Sequence changes in a minibinder designed against a Chloroflexota cyclase

The target is a cyclase from Chloroflexota, possibly a single domain of the protein.

Target sequence: MNVKVIVSFEVEDWGHFKEKFDSFEPFRTEAGITANAHKQVGTANTVFIIGDAPSIEAFQAFSGSDAQAERMTSAGVKSAPNVVVLES

Starting binder sequence: DDEEEEEEDKDKDKKKIFILMWIIEIYEPILIILLNRKPGGDGDDELESLYKKLERLIEKFKKANKNGDEEEAKKILKEGKKLLKELKKAQ

Predicted starting complex, target first:
């Protein structure tokens, strides 16, 4: 069952995060995931990721992998994620 | 001599703990979703127990990270690895 996901967190620097996030697209594509990153209006460094995954299990397998966690660390993520999973 | 290696090891340990905690924090909302899918089901007690373990570990991490408590951080890493195994098994 396809899902839409919204993930949010704080980053050290929006510009650095956005550049790294965009560079990581091939890893998302390999996992069957598409996503776009947005900075929340009125904040310096609050980021919302809006994406689609083929299932909640696929989302978990990708987003909870060591490699993805390392990529998020290298992109400057500094807080716990908030995750919303929606029917689509 | 030992100080240089110790500082490098501390940086690597902090990164490992953050990576582990990212993965565990991704699981937390997934467990809430799973609990809501099966209201009153047989698996509710196990999932609820895992959720409580996650919350406690996340709080320990936040405190240890703020305080720079290396000994507690090592315990969190060990506990977190065990919890992650339980989460994968419950999947």
């Amino acid at each position: 069952m396809n899902v839409k996901v919204i993930v949010s967190f704080e980053v050290e620097d929006w510009g650095h995060f956005k550049e790294k996030f965009d560079s990581f697209e091939p890893f998302r594509t390999e996992a069957g995931i598409t996503a776009n990153a947005h900075k929340q209006v009125g904040t310096a460094n609050t980021v919302f990721i809006i994406g689609d995954a083929p299932s909640i299990e696929a989302f978990q397998a990708f987003s909870g992998s060591d490699a993805q966690a390392e990529r998020m660390t290298s992109a400057g993520v500094k807080s716990a994620p908030n995750v919303v999973v929606l029917e689509s | 001599d030992d100080e240089e290696e110790e500082e490098e090891d501390k940086d690597k340990d902090k990164k490992k703990i953050f990576i582990l905690m990212w993965i565990i924090e991704i699981y937390e909302p997934i467990l809430i979703i799973l609990l809501n899918r099966k209201p009153g089901g047989d698996g509710d007690d196990e999932l609820e127990s895992l959720y409580k373990k996650l919350e406690r570990l996340i709080e320990k991490f936040k405190k240890a990270n703020k305080n720079g408590d290396e000994e507690e951080a090592k315990k969190i890493l060990k506990e977190g690895k065990k919890l992650l195994k339980e989460l994968k098994k419950a999947q």

All structures and binding outcomes described here are computed predictions rather than measurements.

1. The starting design receives p.Asp13Arg, p.Glu25Gly and p.Ile30Ala, all in its first helix, and predicted affinity is essentially unchanged. Position 13 has no persistent contact either way. Gly25 gives up the glutamate's packing on target Ala80 and Pro81, and Ala30 largely loses the isoleucine's contact with target Ile56 and Phe59. Binder Met21 now reaches target Ser79 and Ala80, which may compensate. The starting design remains the current lead.

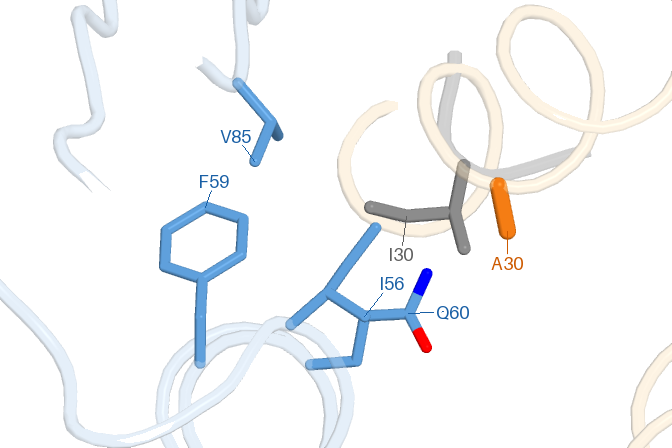
The p.Ile30Ala change beside target Ile56, Phe59, Gln60 and Val85, with the old side chain gray, the new one orange and target residues blue. Only one of the repeated predictions is pictured each time, with dashes for its possible hydrogen bonds; only those that persist from model to model count as bonds in the text.

2. Pairing p.Lys15Tyr with p.Ile19Lys gives a poorer predicted binder. In the current lead, these first-helix residues lie along a target helix, Lys15 against Thr73 and Ile19 against Ala69 and Glu70. The mutant cannot be placed reliably on the target, so its contacts offer no explanation, and it is set aside.

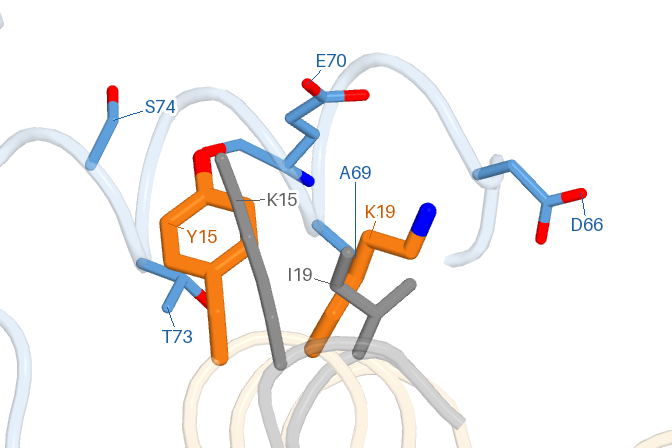
The p.Ile19Lys and p.Lys15Tyr changes with target Asp66, Ala69, Glu70, Thr73 and Ser74.

3. With p.Phe18Asn and p.Arg37Gln, the modelled interface deteriorates. Binder Phe18 covers target Thr73 and the following loop residues Val77 and Lys78, whereas Arg37 only grazes target Ile56. No dependable binding mode emerges. Replacing a hydrophobic ring with a small amide is a plausible cause, although the changes are not separated. Neither is kept.

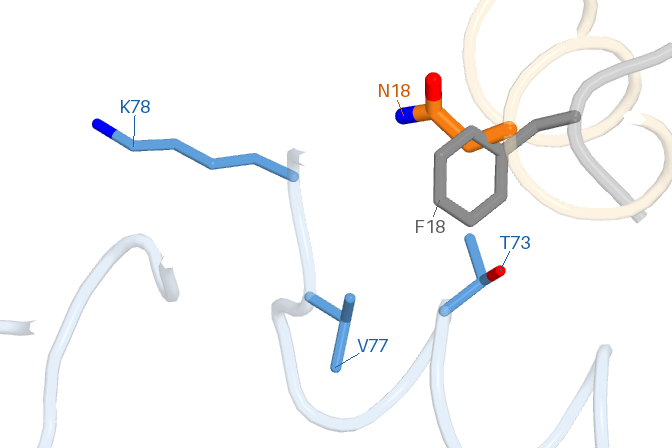
The p.Phe18Asn change with target Thr73, Val77 and Lys78.

4. The combination of p.Glu25Gly and p.Pro29Leu leaves predicted binding about where it was. Leu29 rests on the target strand residue Val83, as the proline does. Gly25 again loses packing on the target loop while binder Met21 gains Ser79 and Ala80, suggesting that the glutamate is dispensable. The current lead stands.

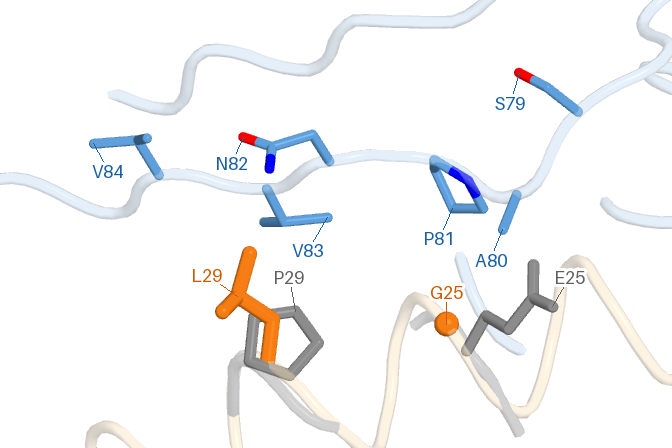
The p.Pro29Leu and p.Glu25Gly changes along target residues Ser79 to Val84.

5. Introducing p.Phe18Tyr and p.Gly68Glu is computed to be favorable. Tyr18 keeps only target Lys78 among the phenylalanine's partners, and Glu68, in a binder loop, makes no lasting contact. Binder Met21 gains target Ala80, but the contacts do not clearly account for the gain. This mutant becomes the current lead.

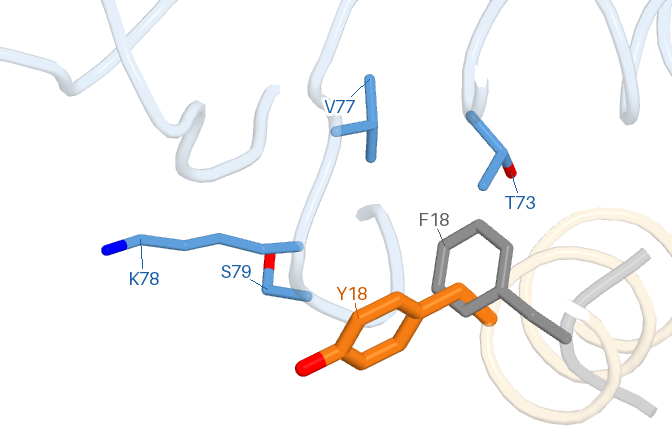
The p.Phe18Tyr change with target Thr73, Val77, Lys78 and Ser79.

6. Predicted affinity is much lower with p.Lys15Tyr and p.Lys81Arg. Binder Lys15 lies against target Thr73, while Lys81, in the third helix, has no stable target contact. The mutant's placement is too uncertain to interpret. Tyr15 has now appeared in two unsuccessful mutants, though never alone, and both changes are dropped.

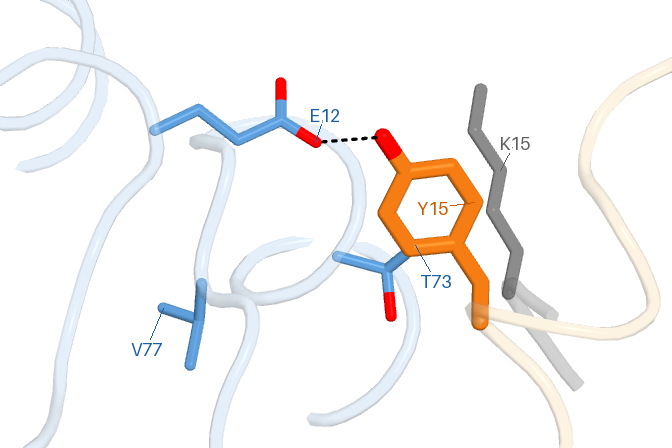
The p.Lys15Tyr change with target Glu12, Thr73 and Val77.

7. A mutant carrying p.Tyr18Ile, p.Tyr27Asn and p.Ile30Ala is a far poorer predicted binder. In the current lead, Tyr18 meets target Lys78, Tyr27 meets Gln60, and Ile30 meets Ile56 and Gln60. Shrinking all three may remove too much surface along the first helix, but without a trustworthy model of the complex, no single change can be blamed. The current lead is retained.

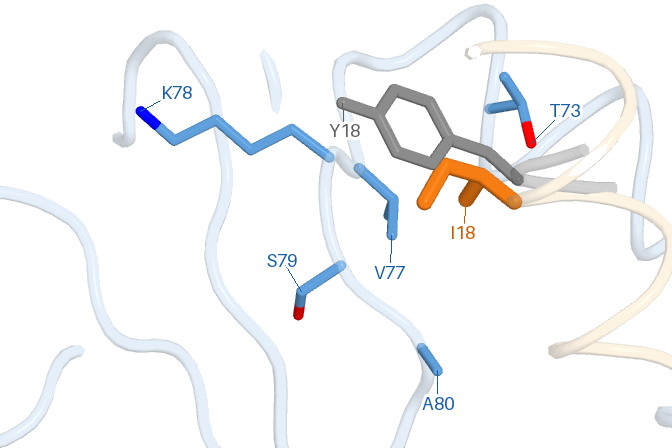
The p.Tyr18Ile change with target Thr73 and Val77 to Ala80.

8. When p.Lys15Tyr, p.Tyr18Ile and p.Gln91Val are combined, the modelled interface improves. Tyr15 keeps the lysine's contact with target Thr73, adds Ser74 and hydrogen-bonds to the Glu70 backbone. Ile18 touches target Thr73 as well as Lys78, while the terminal Val91 forfeits a hydrogen bond to target Gln60. Tyr15 and Ile18 each appeared earlier in unsuccessful mutants; one turn apart, they may fit best together, although this is not isolated. All three changes are carried forward.

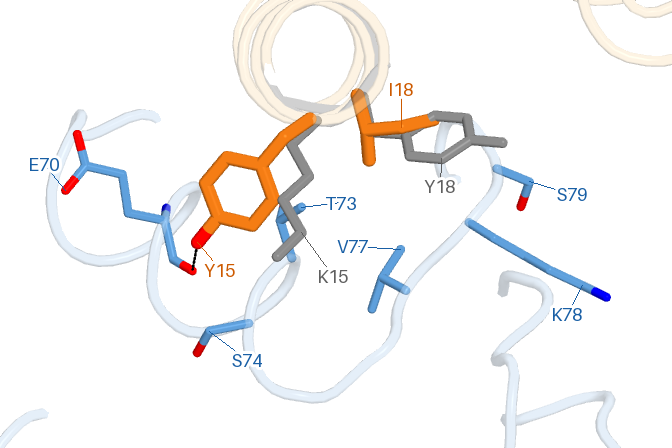
The p.Tyr18Ile and p.Lys15Tyr changes with target Glu70, Thr73, Ser74 and Val77 to Ser79.

9. Together, p.Trp22Leu and p.Ile33Val are expected to hurt binding severely. Binder Trp22 nestles among target Phe9, Ala69, Met72, Val77 and Pro81 and hydrogen-bonds to the Ser63 backbone; Ile33 touches only target Ile56. The mutant has no credible docked position. Leucine can neither fill the same space nor donate a side-chain hydrogen bond, making it the likelier cause. The mutant is discarded.

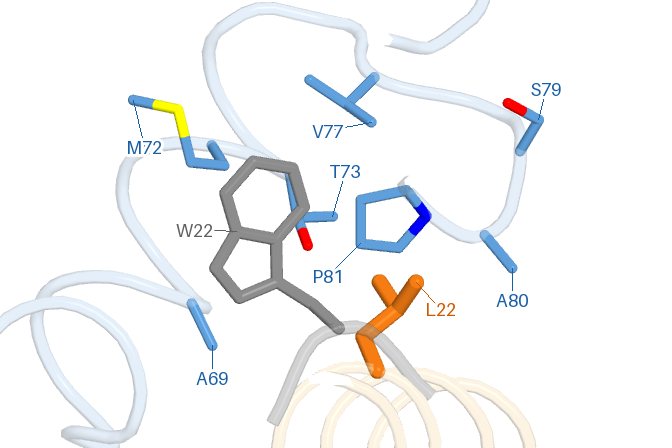
The p.Trp22Leu change with target Ala69, Met72, Thr73, Val77 and Ser79 to Pro81.

10. Predicted affinity is higher with p.Ile19Lys and p.Ile33Ala. Lys19 preserves the isoleucine's packing on target Ala69, Glu70 and Thr73 and adds salt bridges to Asp66 and Glu70, as suits a long, cationic side chain on an acidic helix face. Binder Tyr15 also packs against and hydrogen-bonds to Glu70. Ala33 nearly loses target Ile56, a contact that appears expendable. The Tyr15 and Lys19 pair fared poorly in mutant 2, so the surrounding sequence seems to matter. This is now the current lead.

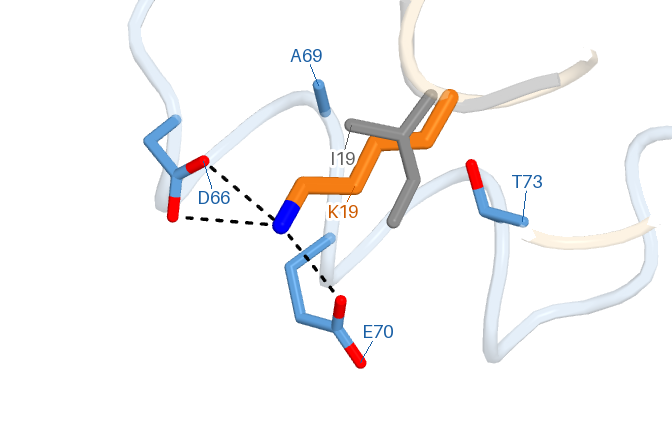
The p.Ile19Lys change with target Asp66, Ala69, Glu70 and Thr73.

11. The set p.Ile18Trp, p.Lys19Tyr and p.Glu25His is computed to be strongly unfavorable. Trp18 keeps target Lys78 and Ser79 but loses Thr73 and Val77. Tyr19 hydrogen-bonds to target Asp66 but cannot form the lysine's salt bridges, and His25 adds target Ala80 to the existing Pro81 contact. The lost charge pairing and packing probably outweigh the additions, and none of the changes is adopted.

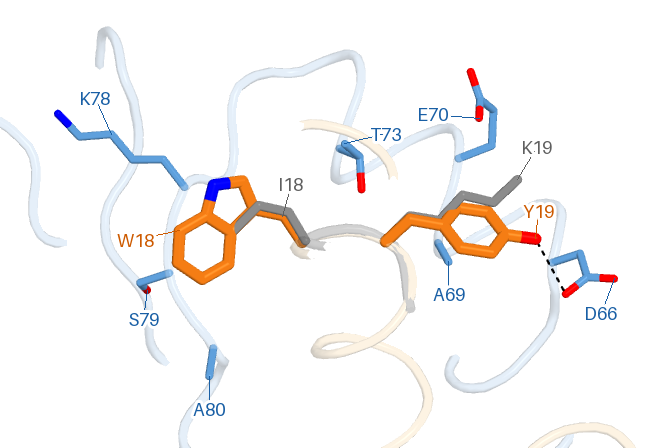
The p.Lys19Tyr and p.Ile18Trp changes with target Asp66, Ala69, Glu70, Thr73 and Lys78 to Ala80.

12. With p.Tyr15Lys and p.Tyr27Asn, the modelled interface deteriorates sharply. Tyr15 packs on target Glu70, Thr73 and Ser74 and hydrogen-bonds to Glu70 and the Ser74 backbone, whereas the restored lysine merely brushes Thr73. Asn27 stays against target Gln60 and gains a hydrogen bond to it, but binder Ile26 loses that residue. Either lost ring could contribute, and both tyrosines stay.

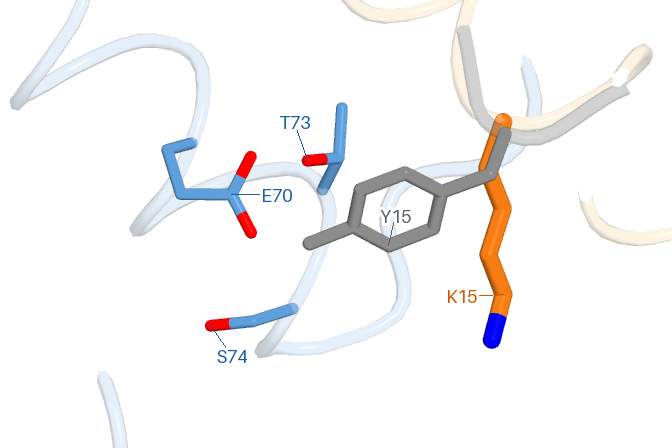
The p.Tyr15Lys change with target Glu70, Thr73 and Ser74.

13. Combining p.Pro29Lys and p.Ile30Ala yields a much poorer predicted binder. Pro29 spans target Val83 and Val85, while Lys29 reaches only Val83 and brings a charge to this nonpolar strand. Ala30 touches target Gln60 in place of Ile56 and Glu57. Because Ala30 was tolerated in mutant 1, suspicion falls more on the lysine or the combination. The current lead is unchanged.

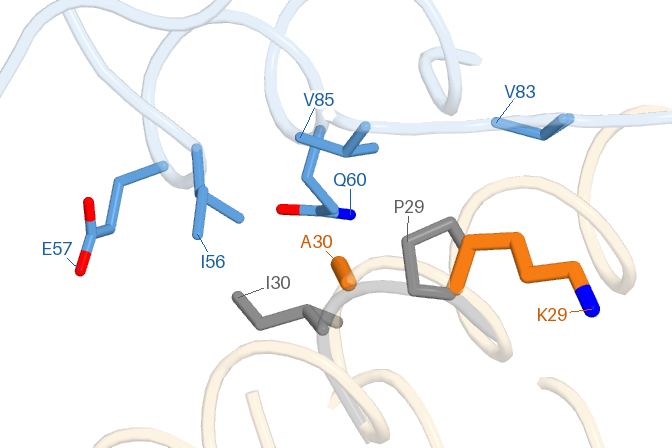
The p.Ile30Ala and p.Pro29Lys changes with target Ile56, Glu57, Gln60, Val83 and Val85.

14. Predicted affinity is lower for p.Met21Leu, p.Pro29Ala and p.Leu34Met. Leu21 settles on target Ala80, which the methionine only skims, and position 34 stays clear of the target. Ala29 retains target Val83 but loses Val85, and binder Phe61, in the second helix, loses Ala80. These losses may contribute, and the mutant is not pursued.

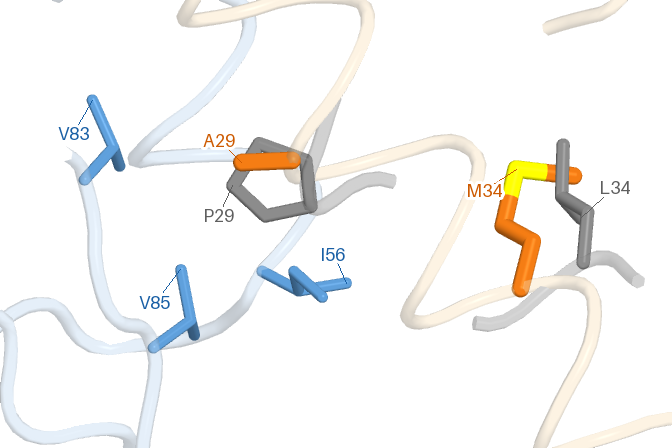
The p.Pro29Ala and p.Leu34Met changes with target Ile56, Val83 and Val85.

15. The changes p.Ile23Thr and p.Tyr27His are expected to hurt considerably. Ile23 bridges target Gly64 and Ala69, whose minimal side chains let a hydrophobic group approach closely; the smaller, polar threonine keeps only Gly64. His27 still packs on target Gln60 and adds a hydrogen bond, which apparently cannot offset the reduced nonpolar surface. Neither change is retained.

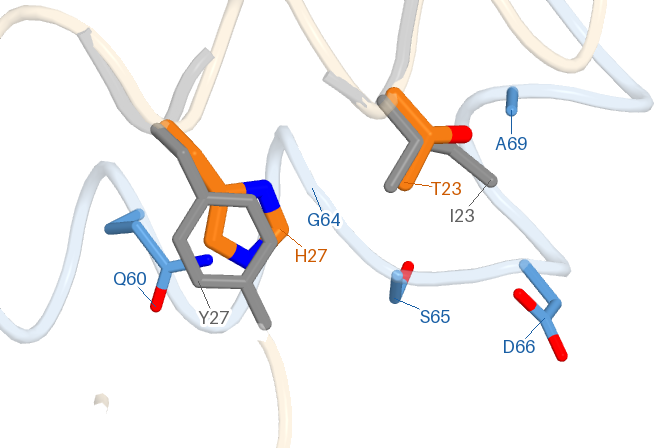
The p.Ile23Thr and p.Tyr27His changes with target Gln60, Gly64, Ser65, Asp66 and Ala69.

16. A mutant with p.Glu25Gly, p.Gly41Glu and p.Asn65Glu is a better predicted binder. Gly25 relinquishes close packing on target Pro81, which binder Ile26 takes up, while Met21 gains target Ala80 and Phe61 moves from Ala80 to Ser79. Glu41, in a loop, has no steady contact, and Glu65, in the second helix, is only marginally in touch with target Lys78, like the asparagine. Glycine may let the target loop sit closer, but it brought no gain in mutants 1 and 4, so the cause is unresolved. All three changes enter the current lead.

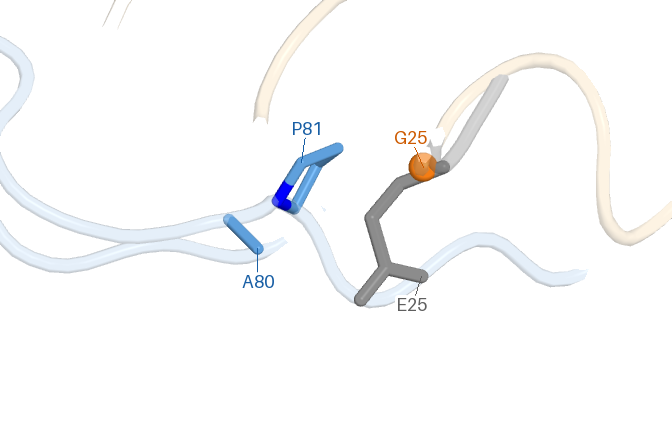
The p.Glu25Gly change with target Ala80 and Pro81.

17. Adding p.Asp11Glu, p.Met21Leu and p.Tyr27Asn is computed to be unfavorable. Position 11 stays off the interface, and Leu21 matches the methionine's contact with target Ala80. Asn27 trades packing on target Gln60 for a hydrogen bond. Binder Lys19 also loses packing on target Asp66 and Ala69, and Ile23 on Gly64, suggesting a shifted helix. The current lead is kept.

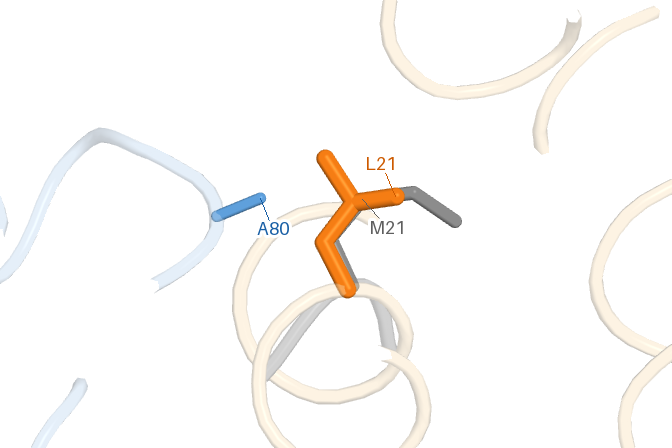
The p.Met21Leu change with target Ala80.

18. Predicted affinity falls steeply with p.Tyr27Asn, p.Pro29Ala and p.Glu79Asp. Asn27 again hydrogen-bonds to target Gln60 without packing on it, Ala29 loses target Val85, and position 79, in the third helix, makes no regular contact. Binder Lys19, Ile23 and Ile26 also lose some packing. As in mutant 17, a hydrogen bond seems a poor substitute for the ring, and the changes are rejected.

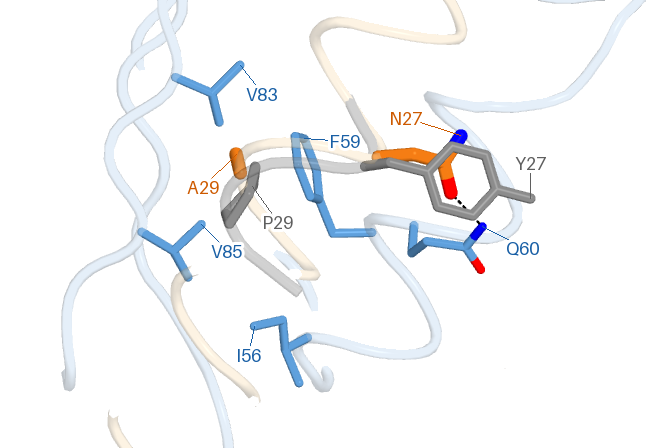
The p.Pro29Ala and p.Tyr27Asn changes with target Ile56, Phe59, Gln60, Val83 and Val85.

19. With p.Ile18Gly, p.Ile26Trp and p.Pro29Ile, the modelled interface deteriorates greatly. Gly18 abandons target Val77 and Lys78 and scarcely reaches Thr73. Trp26 keeps the isoleucine's partners and adds target Val7 and Val83, while Ile29 preserves the proline's contacts. Stripping the side chain from position 18 is a likely cost, though the bulky tryptophan could also crowd the site. The current lead stays.

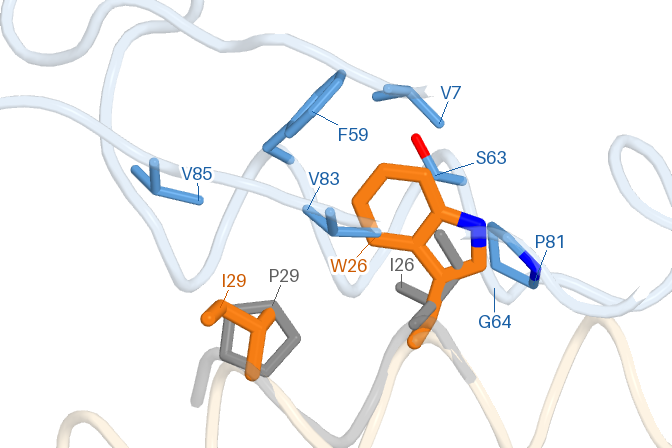
The p.Ile26Trp and p.Pro29Ile changes with target Val7, Phe59, Ser63, Gly64, Pro81, Val83 and Val85.

The best design overall is mutant 16, which accumulates the changes of mutants 5, 8, 10 and 16, with Ile18 superseding Tyr18. It is a far better predicted binder than the starting design, and its interface is modelled with confidence.

Final binder sequence: DDEEEEEEDKDKDKYKIIKLMWIIGIYEPILIALLNRKPGEDGDDELESLYKKLERLIEKFKKAEKNEDEEEAKKILKEGKKLLKELKKAV

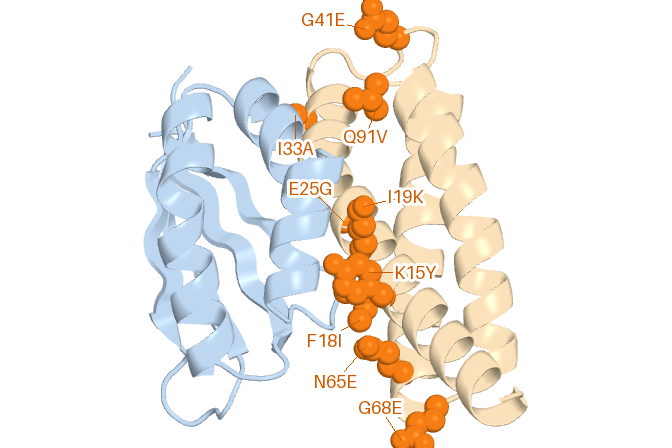
The final complex, with the target pale blue, the binder pale orange and side chains that differ from the start as orange spheres.

The predictions favor one long binder helix with a hydrophobic center. Trp22 occupies the target pocket around Phe9, Met72 and Pro81 and hydrogen-bonds to the Ser63 backbone. Beside it, medium-sized aliphatic residues suit the site: Ile18 on target Thr73, Val77 and Lys78, Ile23 on Gly64 and Ala69, and Ile26 between Phe59 and Pro81. The target's acidic helix face favors a cation at 19 for Asp66 and Glu70 and, alongside Ile18, a hydrogen-bonding ring at 15. Further along, Tyr27 covers target Gln60, a nonpolar residue at 29, preferably proline, covers Val83 and Val85, and Arg37 pairs with Glu57. Binder Met21, Ile58 and Phe61 flank the target loop at Ser79 and Ala80, while positions 25 and 33 can be small.

The predictions disfavor mutants that shrink Trp22, Ile23 or Tyr27, remove the charge from Lys19, put glycine, asparagine or tryptophan at 18, or place alanine or lysine at 29. Each of these preferences is inferred from changes made in combination, and the same change can fare differently as its neighbors change.